The target is the DUF7848 domain-containing protein from Streptomycetaceae.

Target sequence: MTTDKQGSGPVYEAECTTCGESSDAAESKDEPELWCLRHAGALGHTGFRGVTTAFFRATLVNARSGGADS

Starting nanobody, numbered sequentially along the chain: EVQLLESGGGLVQPGGSLRLSCAASGRTDGLSFMGWFRQAPGKGREFVATINLSSGSTYYGDSVKGRFTISRDNSKNTAYLQMNSLRAEDTAVYYCAAEPIFEFTGGDPPATVYWGQGTQVTVSS

This is the structural model for those sequences.
Amino acid sequence: MTTDKQGSGPVYEAECTTCGESSDAAESKDEPELWCLRHAGALGHTGFRGVTTAFFRATLVNARSGGADS
Amino acid sequence: EVQLLESGGGLVQPGGSLRLSCAASGRTDGLSFMGWFRQAPGKGREFVATINLSSGSTYYGDSVKGRFTISRDNSKNTAYLQMNSLRAEDTAVYYCAAEPIFEFTGGDPPATVYWGQGTQVTVSS
């Protein structure tokens, strides 16, 4: 059995609408906002879109004995 | 709308210190970051430092790390840049910048970074 819940929550990223570059995805909004400030200062681009990506997993809820997950 | 007013620039010898201030006025309750950029003649605008107004987290450009310190006073809507160990290559116009809080909804109107008018810092012997 392997549990990998690191990074399973929503992530945030920003995209410059002038050149199409994007920040890295981050679990905090601070990193994309900081990226936008640095990008605006360096390149003079003024438009940014912020995006949240949420992850979902379907789970069978009616499993009686369940398979063995080690 | 937010207005930014920089102060504290001037002439200083190499190795000296200056402290810049940036006072924000207007609708300041929607800002996430304040900071400084600088632009030397014939060069592009370079990131210097920024501070998250809510958390106090600070970030620095590589060329100033260890010499400059940014801080804020939220009761005065003011950010400060302490510049120590100044060098000739620090000569530039320093611009205060402020960034609004993003909602991250994918359809937001483009965010606008606010800029001050700039204050000159000259490091010369």
């Amino acid at each position: 059995m392997t549990t990998d819940k690191q990074g399973s929550g929503p992530v945030y990223e920003a995209e410059c609408t002038t050149c199409g570059e994007s920040s890295d995805a981050a679990e905090s909004k601070d990193e994309p906002e900081l990226w936008c400030l640095r990008h605006a200062g360096a390149l003079g681009h003024t438009g940014f879109r912020g995006v949240t990506t949420a992850f979902f997993r379907a789970t069978l809820v009616n499993a009686r004995s369940g398979g063995a997950d080690s | 709308e937010v207005q930014l007013l920089e102060s504290g620039g001037g002439l200083v010898q190499p190795g000296g210190s200056l402290r810049l201030s940036c006072a924000a006025s207007g609708r300041t309750d929607g800002l996430s970051f304040m900071g400084w950029f600088r632009q030397a003649p014939g060069k592009g605008r370079e990131f210097v430092a920024t501070i998250n107004l809510s958390s106090g987290s600070t970030y620095y450009g590589d060329s100033v790390k260890g010499r400059f310190t940014i801080s804020r006073d939220n009761s005065k809507n003011t950010a400060y840049l302490q510049m120590n160990s100044l060098r000739a290559e620090d000569t530039a116009v320093y611009y205060c910048a402020a960034e609004p809080i993003f909602e991250f909804t994918g359809g937001d109107p483009p965010a606008t970074v606010y800029w001050g008018q700039g204050t000159q810092v000259t490091v010369s012997s």

All structures and effects on binding described here are computed predictions, not measurements.

## Variant 1: Asn52Arg + Asp108Thr

Carrying Asn52Arg + Asp108Thr in the binder's CDR2 and CDR3 loops, the modelled complex appears about as stable as the starting one. Both mutations make the binder more positive, but neither design settles into a reliable position on the target. The starting design remains the current lead.

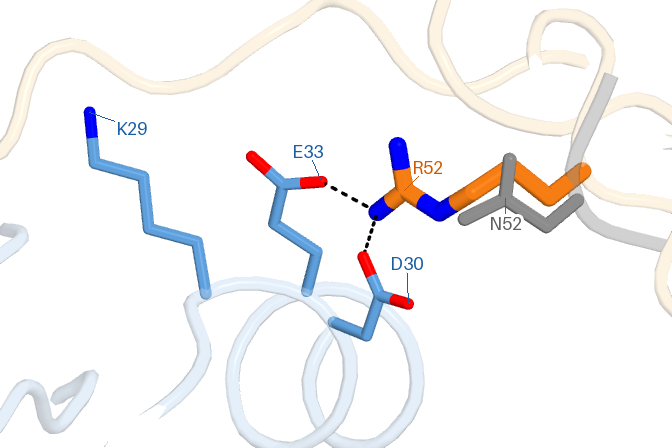
Asn52Arg, with the old side chain in gray, the new one in orange, and target Lys29, Asp30 and Glu33 in blue. Here and below, any dashes link polar atoms that lie close in one sampled model; the text follows the consensus of the predictions, so the two can differ.

## Variant 2: Thr105Ser + Gly106Arg

The Thr105Ser + Gly106Arg mutations leave predicted affinity about the same. CDR3 loses a methyl group and trades a flexible glycine for a long, charged residue. Placement on the target stays uncertain, and neither mutation is kept.

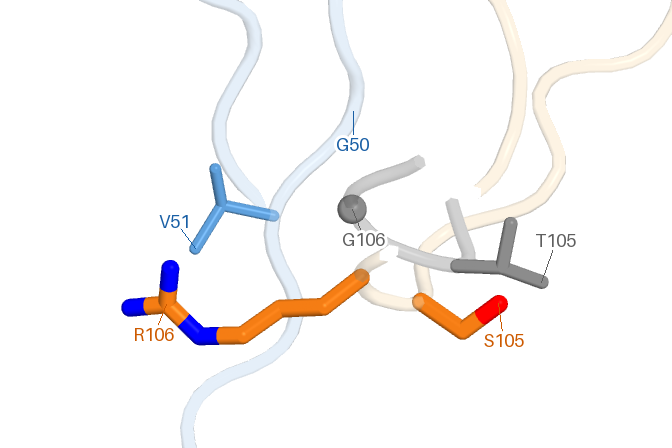
Thr105Ser + Gly106Arg with target Gly50 and Val51.

## Variant 3: Thr112Ala + Val113Gln

Where Thr112Ala + Val113Gln is made, computed affinity is preserved. The pair removes a hydroxyl late in CDR3 and makes the neighboring position polar, without producing a clear binding mode. The current lead stands.

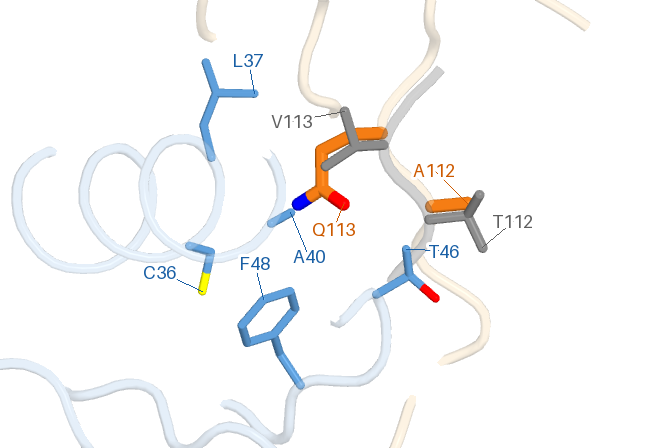
Thr112Ala + Val113Gln with target Cys36, Leu37, Ala40, Thr46 and Phe48.

## Variant 4: Ser55Arg + Gly106Gln

In the modelled complex, the Ser55Arg + Gly106Gln variant binds about as favorably as the current lead. Longer polar side chains in CDR2 and CDR3 offer more reach, but no dependable contacts emerge, and both are dropped.

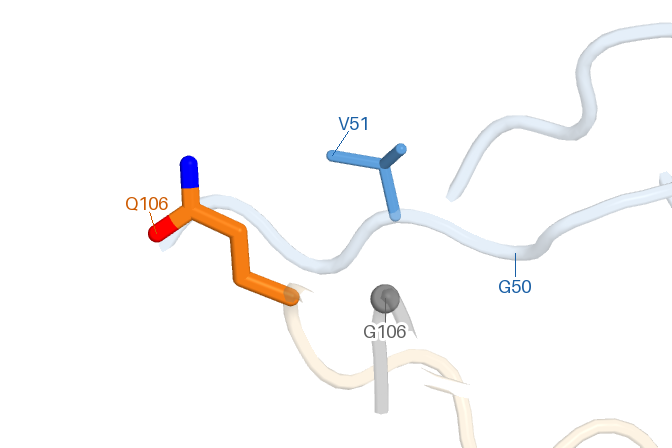
Gly106Gln with target Gly50 and Val51.

## Variant 5: Ser55Pro + Glu99Gly

Ser55Pro + Glu99Gly within the binding loops is predicted to disfavor binding. Proline restricts the CDR2 backbone, while glycine removes a charge and loosens the start of CDR3. Either could disturb loop shape, though the complex is too uncertain to tell. Neither is kept.

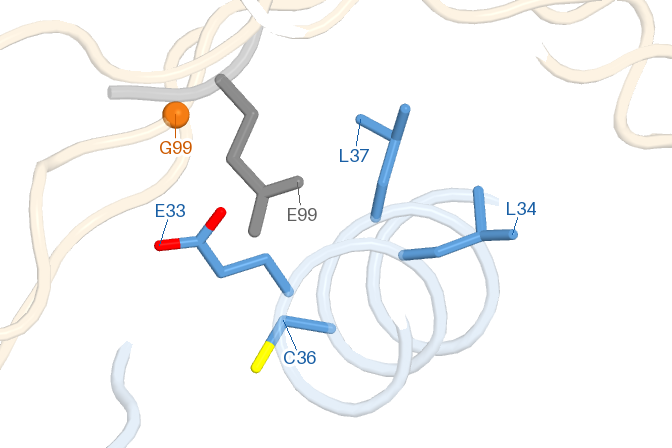
Glu99Gly with target Glu33, Leu34, Cys36 and Leu37.

## Variant 6: Tyr59Met + Val113Gln

After Tyr59Met + Val113Gln, predicted binding remains comparable. A flexible thioether replaces an aromatic ring in CDR2, and CDR3 gains an amide. The interface is still unresolved, and the current lead is unchanged.

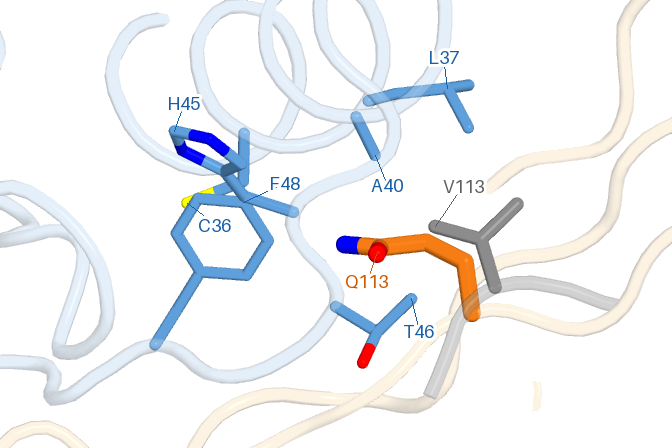
Val113Gln with target Cys36, Leu37, Ala40, His45, Thr46 and Phe48.

## Variant 7: Glu99Ala + Phe102Tyr

Carrying Glu99Ala + Phe102Tyr, the modelled complex appears less stable than with the current lead. CDR3 loses an acid and gains a ring hydroxyl. No trustworthy contacts explain the decline, and the pair is set aside.

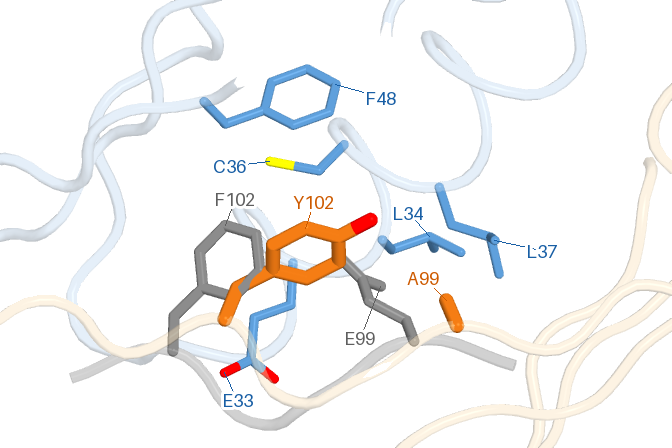
Glu99Ala + Phe102Tyr with target Glu33, Leu34, Cys36, Leu37 and Phe48.

## Variant 8: Phe104Asn + Val113Trp

The Phe104Asn + Val113Trp mutations compromise predicted affinity and are not kept. CDR3 gives up one aromatic ring and gains a larger one elsewhere. Without a settled binding mode, lost packing cannot be told apart from crowding.

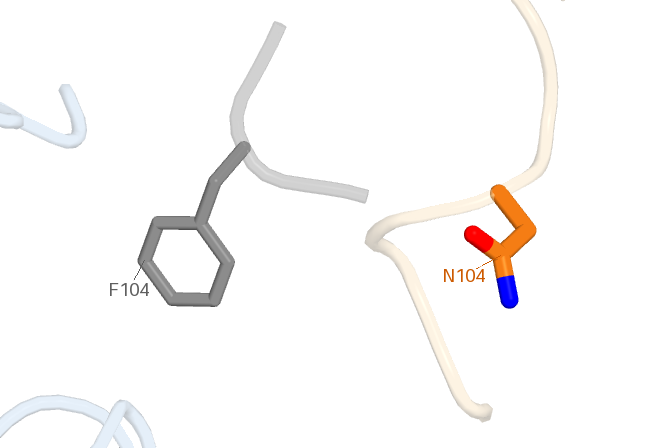
Phe104Asn, with the old binder overlaid on the new pose and no target residue near enough to draw.

## Variant 9: Glu99Ala + Phe102His

Where Glu99Ala + Phe102His is made in CDR3, computed affinity slips, so the current lead stays. Histidine is smaller and more polar than phenylalanine, but contacts again cannot be assigned. All three variants with a very small residue at binder position 99 fare worse, although each carries a second mutation.

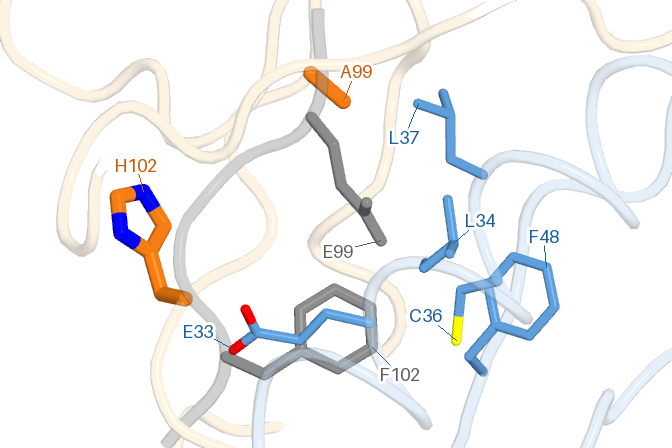
Glu99Ala + Phe102His with target Glu33, Leu34, Cys36, Leu37 and Phe48.

## Variant 10: Asn52Arg + Glu99Leu

In the modelled complex, the Asn52Arg + Glu99Leu variant binds more favorably and becomes the current lead. The binder now takes a defined position against a target helix. Its Arg52 packs against target Asp30 and forms salt bridges with Asp30 and Glu33, while its Leu99 rests on target Glu33 and Leu37.

Leucine plausibly helps by removing an acid near target Glu33 while supplying nonpolar bulk that glycine and alanine lack. Asn52Arg brought no gain in variant 1, which points toward Leu99 without isolating it.

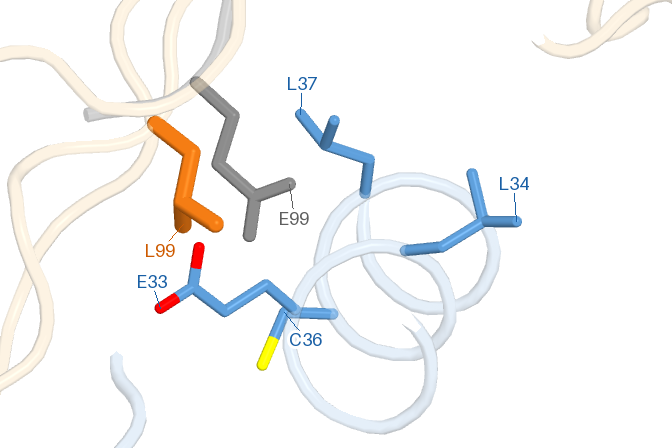
Glu99Leu with target Glu33, Leu34, Cys36 and Leu37.

## Variant 11: Arg52Asn + Phe104Tyr

Arg52Asn + Phe104Tyr within the binding loops is predicted to favor binding. The restored Asn52 exchanges the salt bridges for a hydrogen bond to target Asp30. In CDR3, Tyr104 keeps the phenylalanine's packing against target Tyr12, Lys29, Pro32, Glu33, Gly50 and Val51, along with its backbone bonding to Thr52. It loses contact with target Glu13 but adds a hydrogen bond to Glu33, and binder Leu99 now also reaches target Cys36.

A tyrosine hydroxyl suits a carboxylate partner and may explain the gain, though both mutations arrive together. This variant becomes the current lead, differing from the start by Glu99Leu + Phe104Tyr.

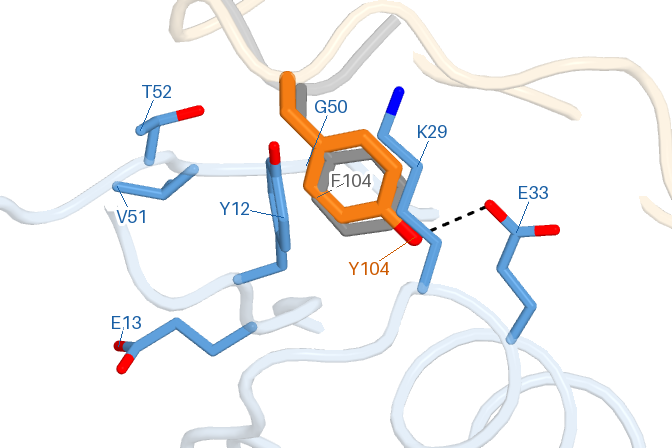
Phe104Tyr with target Tyr12, Glu13, Lys29, Glu33, Gly50, Val51 and Thr52.

## Variant 12: Asp108Thr + Pro109Tyr

After Asp108Thr + Pro109Tyr, predicted binding deteriorates. Neither original CDR3 residue holds a lasting contact, whereas Thr108 hydrogen-bonds to target Arg49 and Tyr109 grazes target Phe48. However, binder Tyr104 loses its backbone-to-backbone bond with target Thr52, and binder Pro110 comes away from target Thr17. The loop seems to shift at a cost greater than its gains, and the pair is dropped.

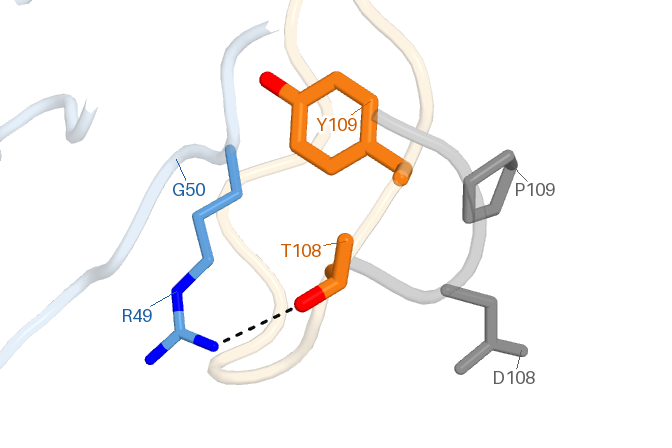
Asp108Thr + Pro109Tyr with target Arg49 and Gly50.

## Variant 13: Asn52Arg + Asp108Thr

Carrying Asn52Arg + Asp108Thr, the modelled complex appears about as stable as with the current lead, which is retained. In place of asparagine's hydrogen bond to target Asp30, Arg52 packs against that residue, forms salt bridges with it and Glu33, and bonds to the target's Lys29 backbone. The cost of desolvating and ordering arginine may offset these additions. Binder Thr108, like the aspartate before it, finds no steady partner.

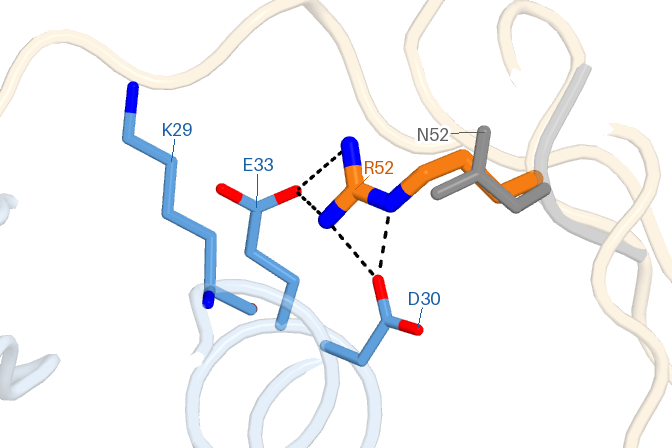
Asn52Arg with target Lys29, Asp30 and Glu33.

## Variant 14: Asn52Arg + Thr112Asn

The Asn52Arg + Thr112Asn mutations leave predicted affinity about level and are not carried forward. Arg52 repeats its contacts from variant 13, again without evident benefit. In CDR3, Thr112 only brushes target Thr46, and Asn112 touches Thr46 and Gly47 just as lightly, so little changes there.

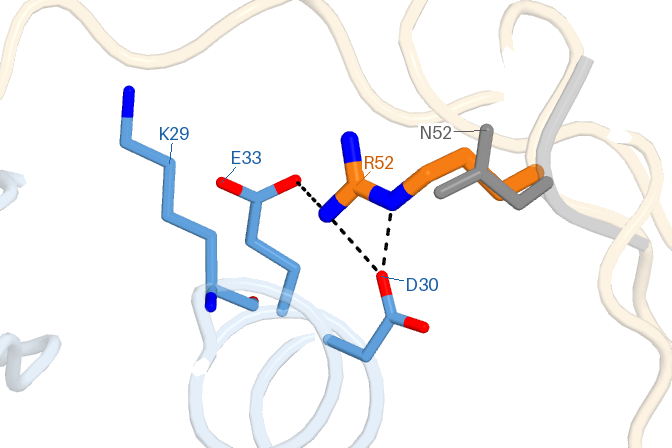
Asn52Arg alongside target Lys29, Asp30 and Glu33.

## Variant 15: Phe102Asn + Tyr104His

Where Phe102Asn + Tyr104His is made, computed affinity falls sharply. In the current lead, binder Phe102 spans Glu33 and Cys36 on the target helix and Ala14, Phe48, Arg49 and Gly50 on its strands. Binder Tyr104 covers the adjoining patch and bonds to target Glu33 and Thr52. With smaller, more polar residues at both positions, the binder no longer docks reliably, suggesting that one or both rings anchor CDR3. The current lead stands.

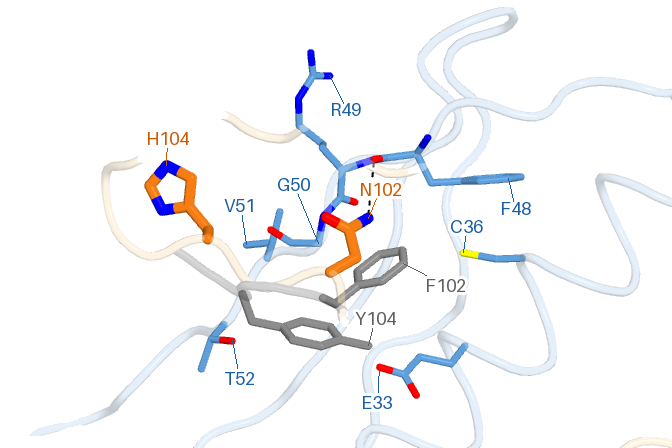
Phe102Asn + Tyr104His with target Glu33, Cys36, Phe48, Arg49, Gly50, Val51 and Thr52.

## Variant 16: Phe33Asp + Tyr104Leu

In the modelled complex, the Phe33Asp + Tyr104Leu variant binds far less favorably than the current lead. Binder Phe33, in CDR1, lies against target Asp30, Glu33 and Leu37. Aspartate keeps only the Glu33 contact and brings like charges together. Binder Leu104 still meets target Tyr12, Lys29 and Gly50, but loses tyrosine's other packing and its hydrogen bonds.

Target Glu33 gains a hydrogen bond from binder Asn52 but loses contact with binder Ser32 and Phe102. The backbone bond between binder Gly106 and target Gly50 also goes. Repulsion and lost aromatic packing probably both contribute, and neither mutation is kept.

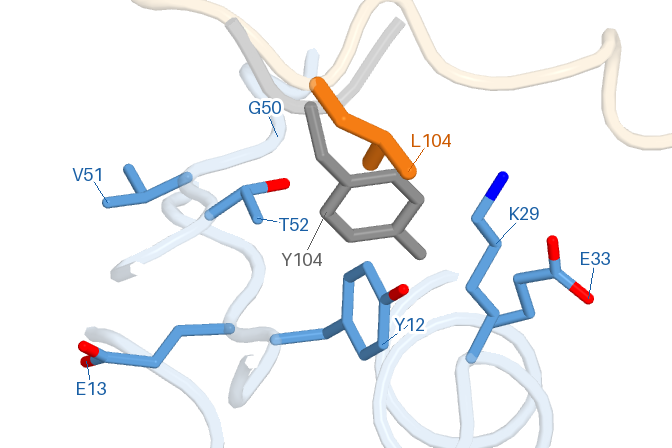
Tyr104Leu with target Tyr12, Glu13, Lys29, Glu33, Gly50, Val51 and Thr52.

## Variant 17: Pro109Tyr + Pro110Tyr

Pro109Tyr + Pro110Tyr within CDR3 is predicted to favor binding, and this variant becomes the current lead. Where Pro109 has no lasting contact, Tyr109 packs against target Gly50 and pairs with its backbone. Tyr110 keeps proline's contact with target Thr17 and exchanges Phe48 for Arg49. Binder Asp108 and Thr112 now pack against target Arg49 and Thr46, respectively. In return, binder Phe102 leaves target Cys36, and binder Tyr104 leaves target Tyr12 and Lys29.

Replacing proline frees the backbone and supplies an amide hydrogen, which may let the loop align with the target strand. Pro109Tyr also appears in the poorer variant 12, so its value seems to depend on its neighbors.

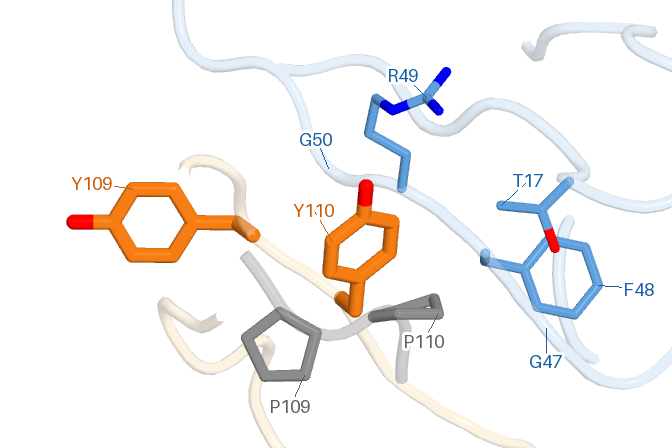
Pro109Tyr + Pro110Tyr with target Thr17, Gly47, Phe48, Arg49 and Gly50.

## The resulting design

Variant 17 is the best overall, carrying Glu99Leu + Phe104Tyr + Pro109Tyr + Pro110Tyr. Its predicted binding is far better than the starting design's, with moderate confidence in the interface.

Final sequence: EVQLLESGGGLVQPGGSLRLSCAASGRTDGLSFMGWFRQAPGKGREFVATINLSSGSTYYGDSVKGRFTISRDNSKNTAYLQMNSLRAEDTAVYYCAALPIFEYTGGDYYATVYWGQGTQVTVSS

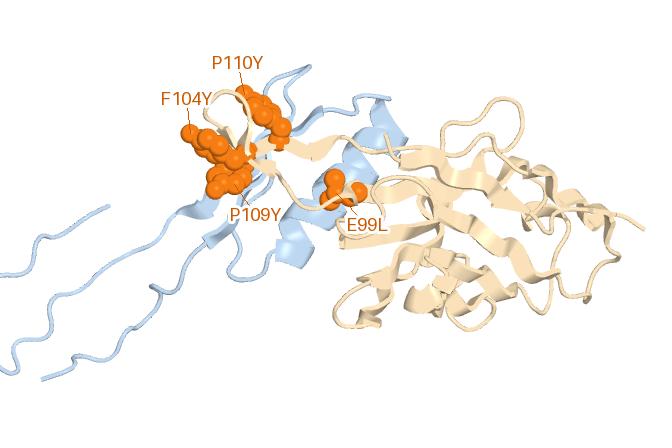
The whole final complex, with the target in pale blue, the binder in pale orange and side chains that differ from the start as orange spheres.

## What the target wants

The predictions favor nonpolar and aromatic cover for the target helix from Asp30 to Gly41. Binder Phe33, Leu99 and Val113 provide it, supported by framework Phe37, Phe47 and Trp115. Neutral hydrogen bonds appear sufficient for the helix's acids, with binder Ser32 meeting target Glu33, and binder Asn52 and Tyr59 meeting target Asp30. Arginine at binder position 52 shows no clear advantage.

Along the target's Thr46 to Gly50 stretch, the models favor backbone pairing through binder Tyr109, Ala111 and Val113, aromatic packing from Phe102 and Tyr110, and a salt bridge from binder Asp108 to target Arg49. Tyrosine is the best-supported choice at binder position 104, although it is not among the final design's main contacts.

The binder changes to avoid, each seen only in paired mutations, are an acid at position 33, a very small residue at 99, a more polar replacement for Phe102, and a smaller side chain at 104.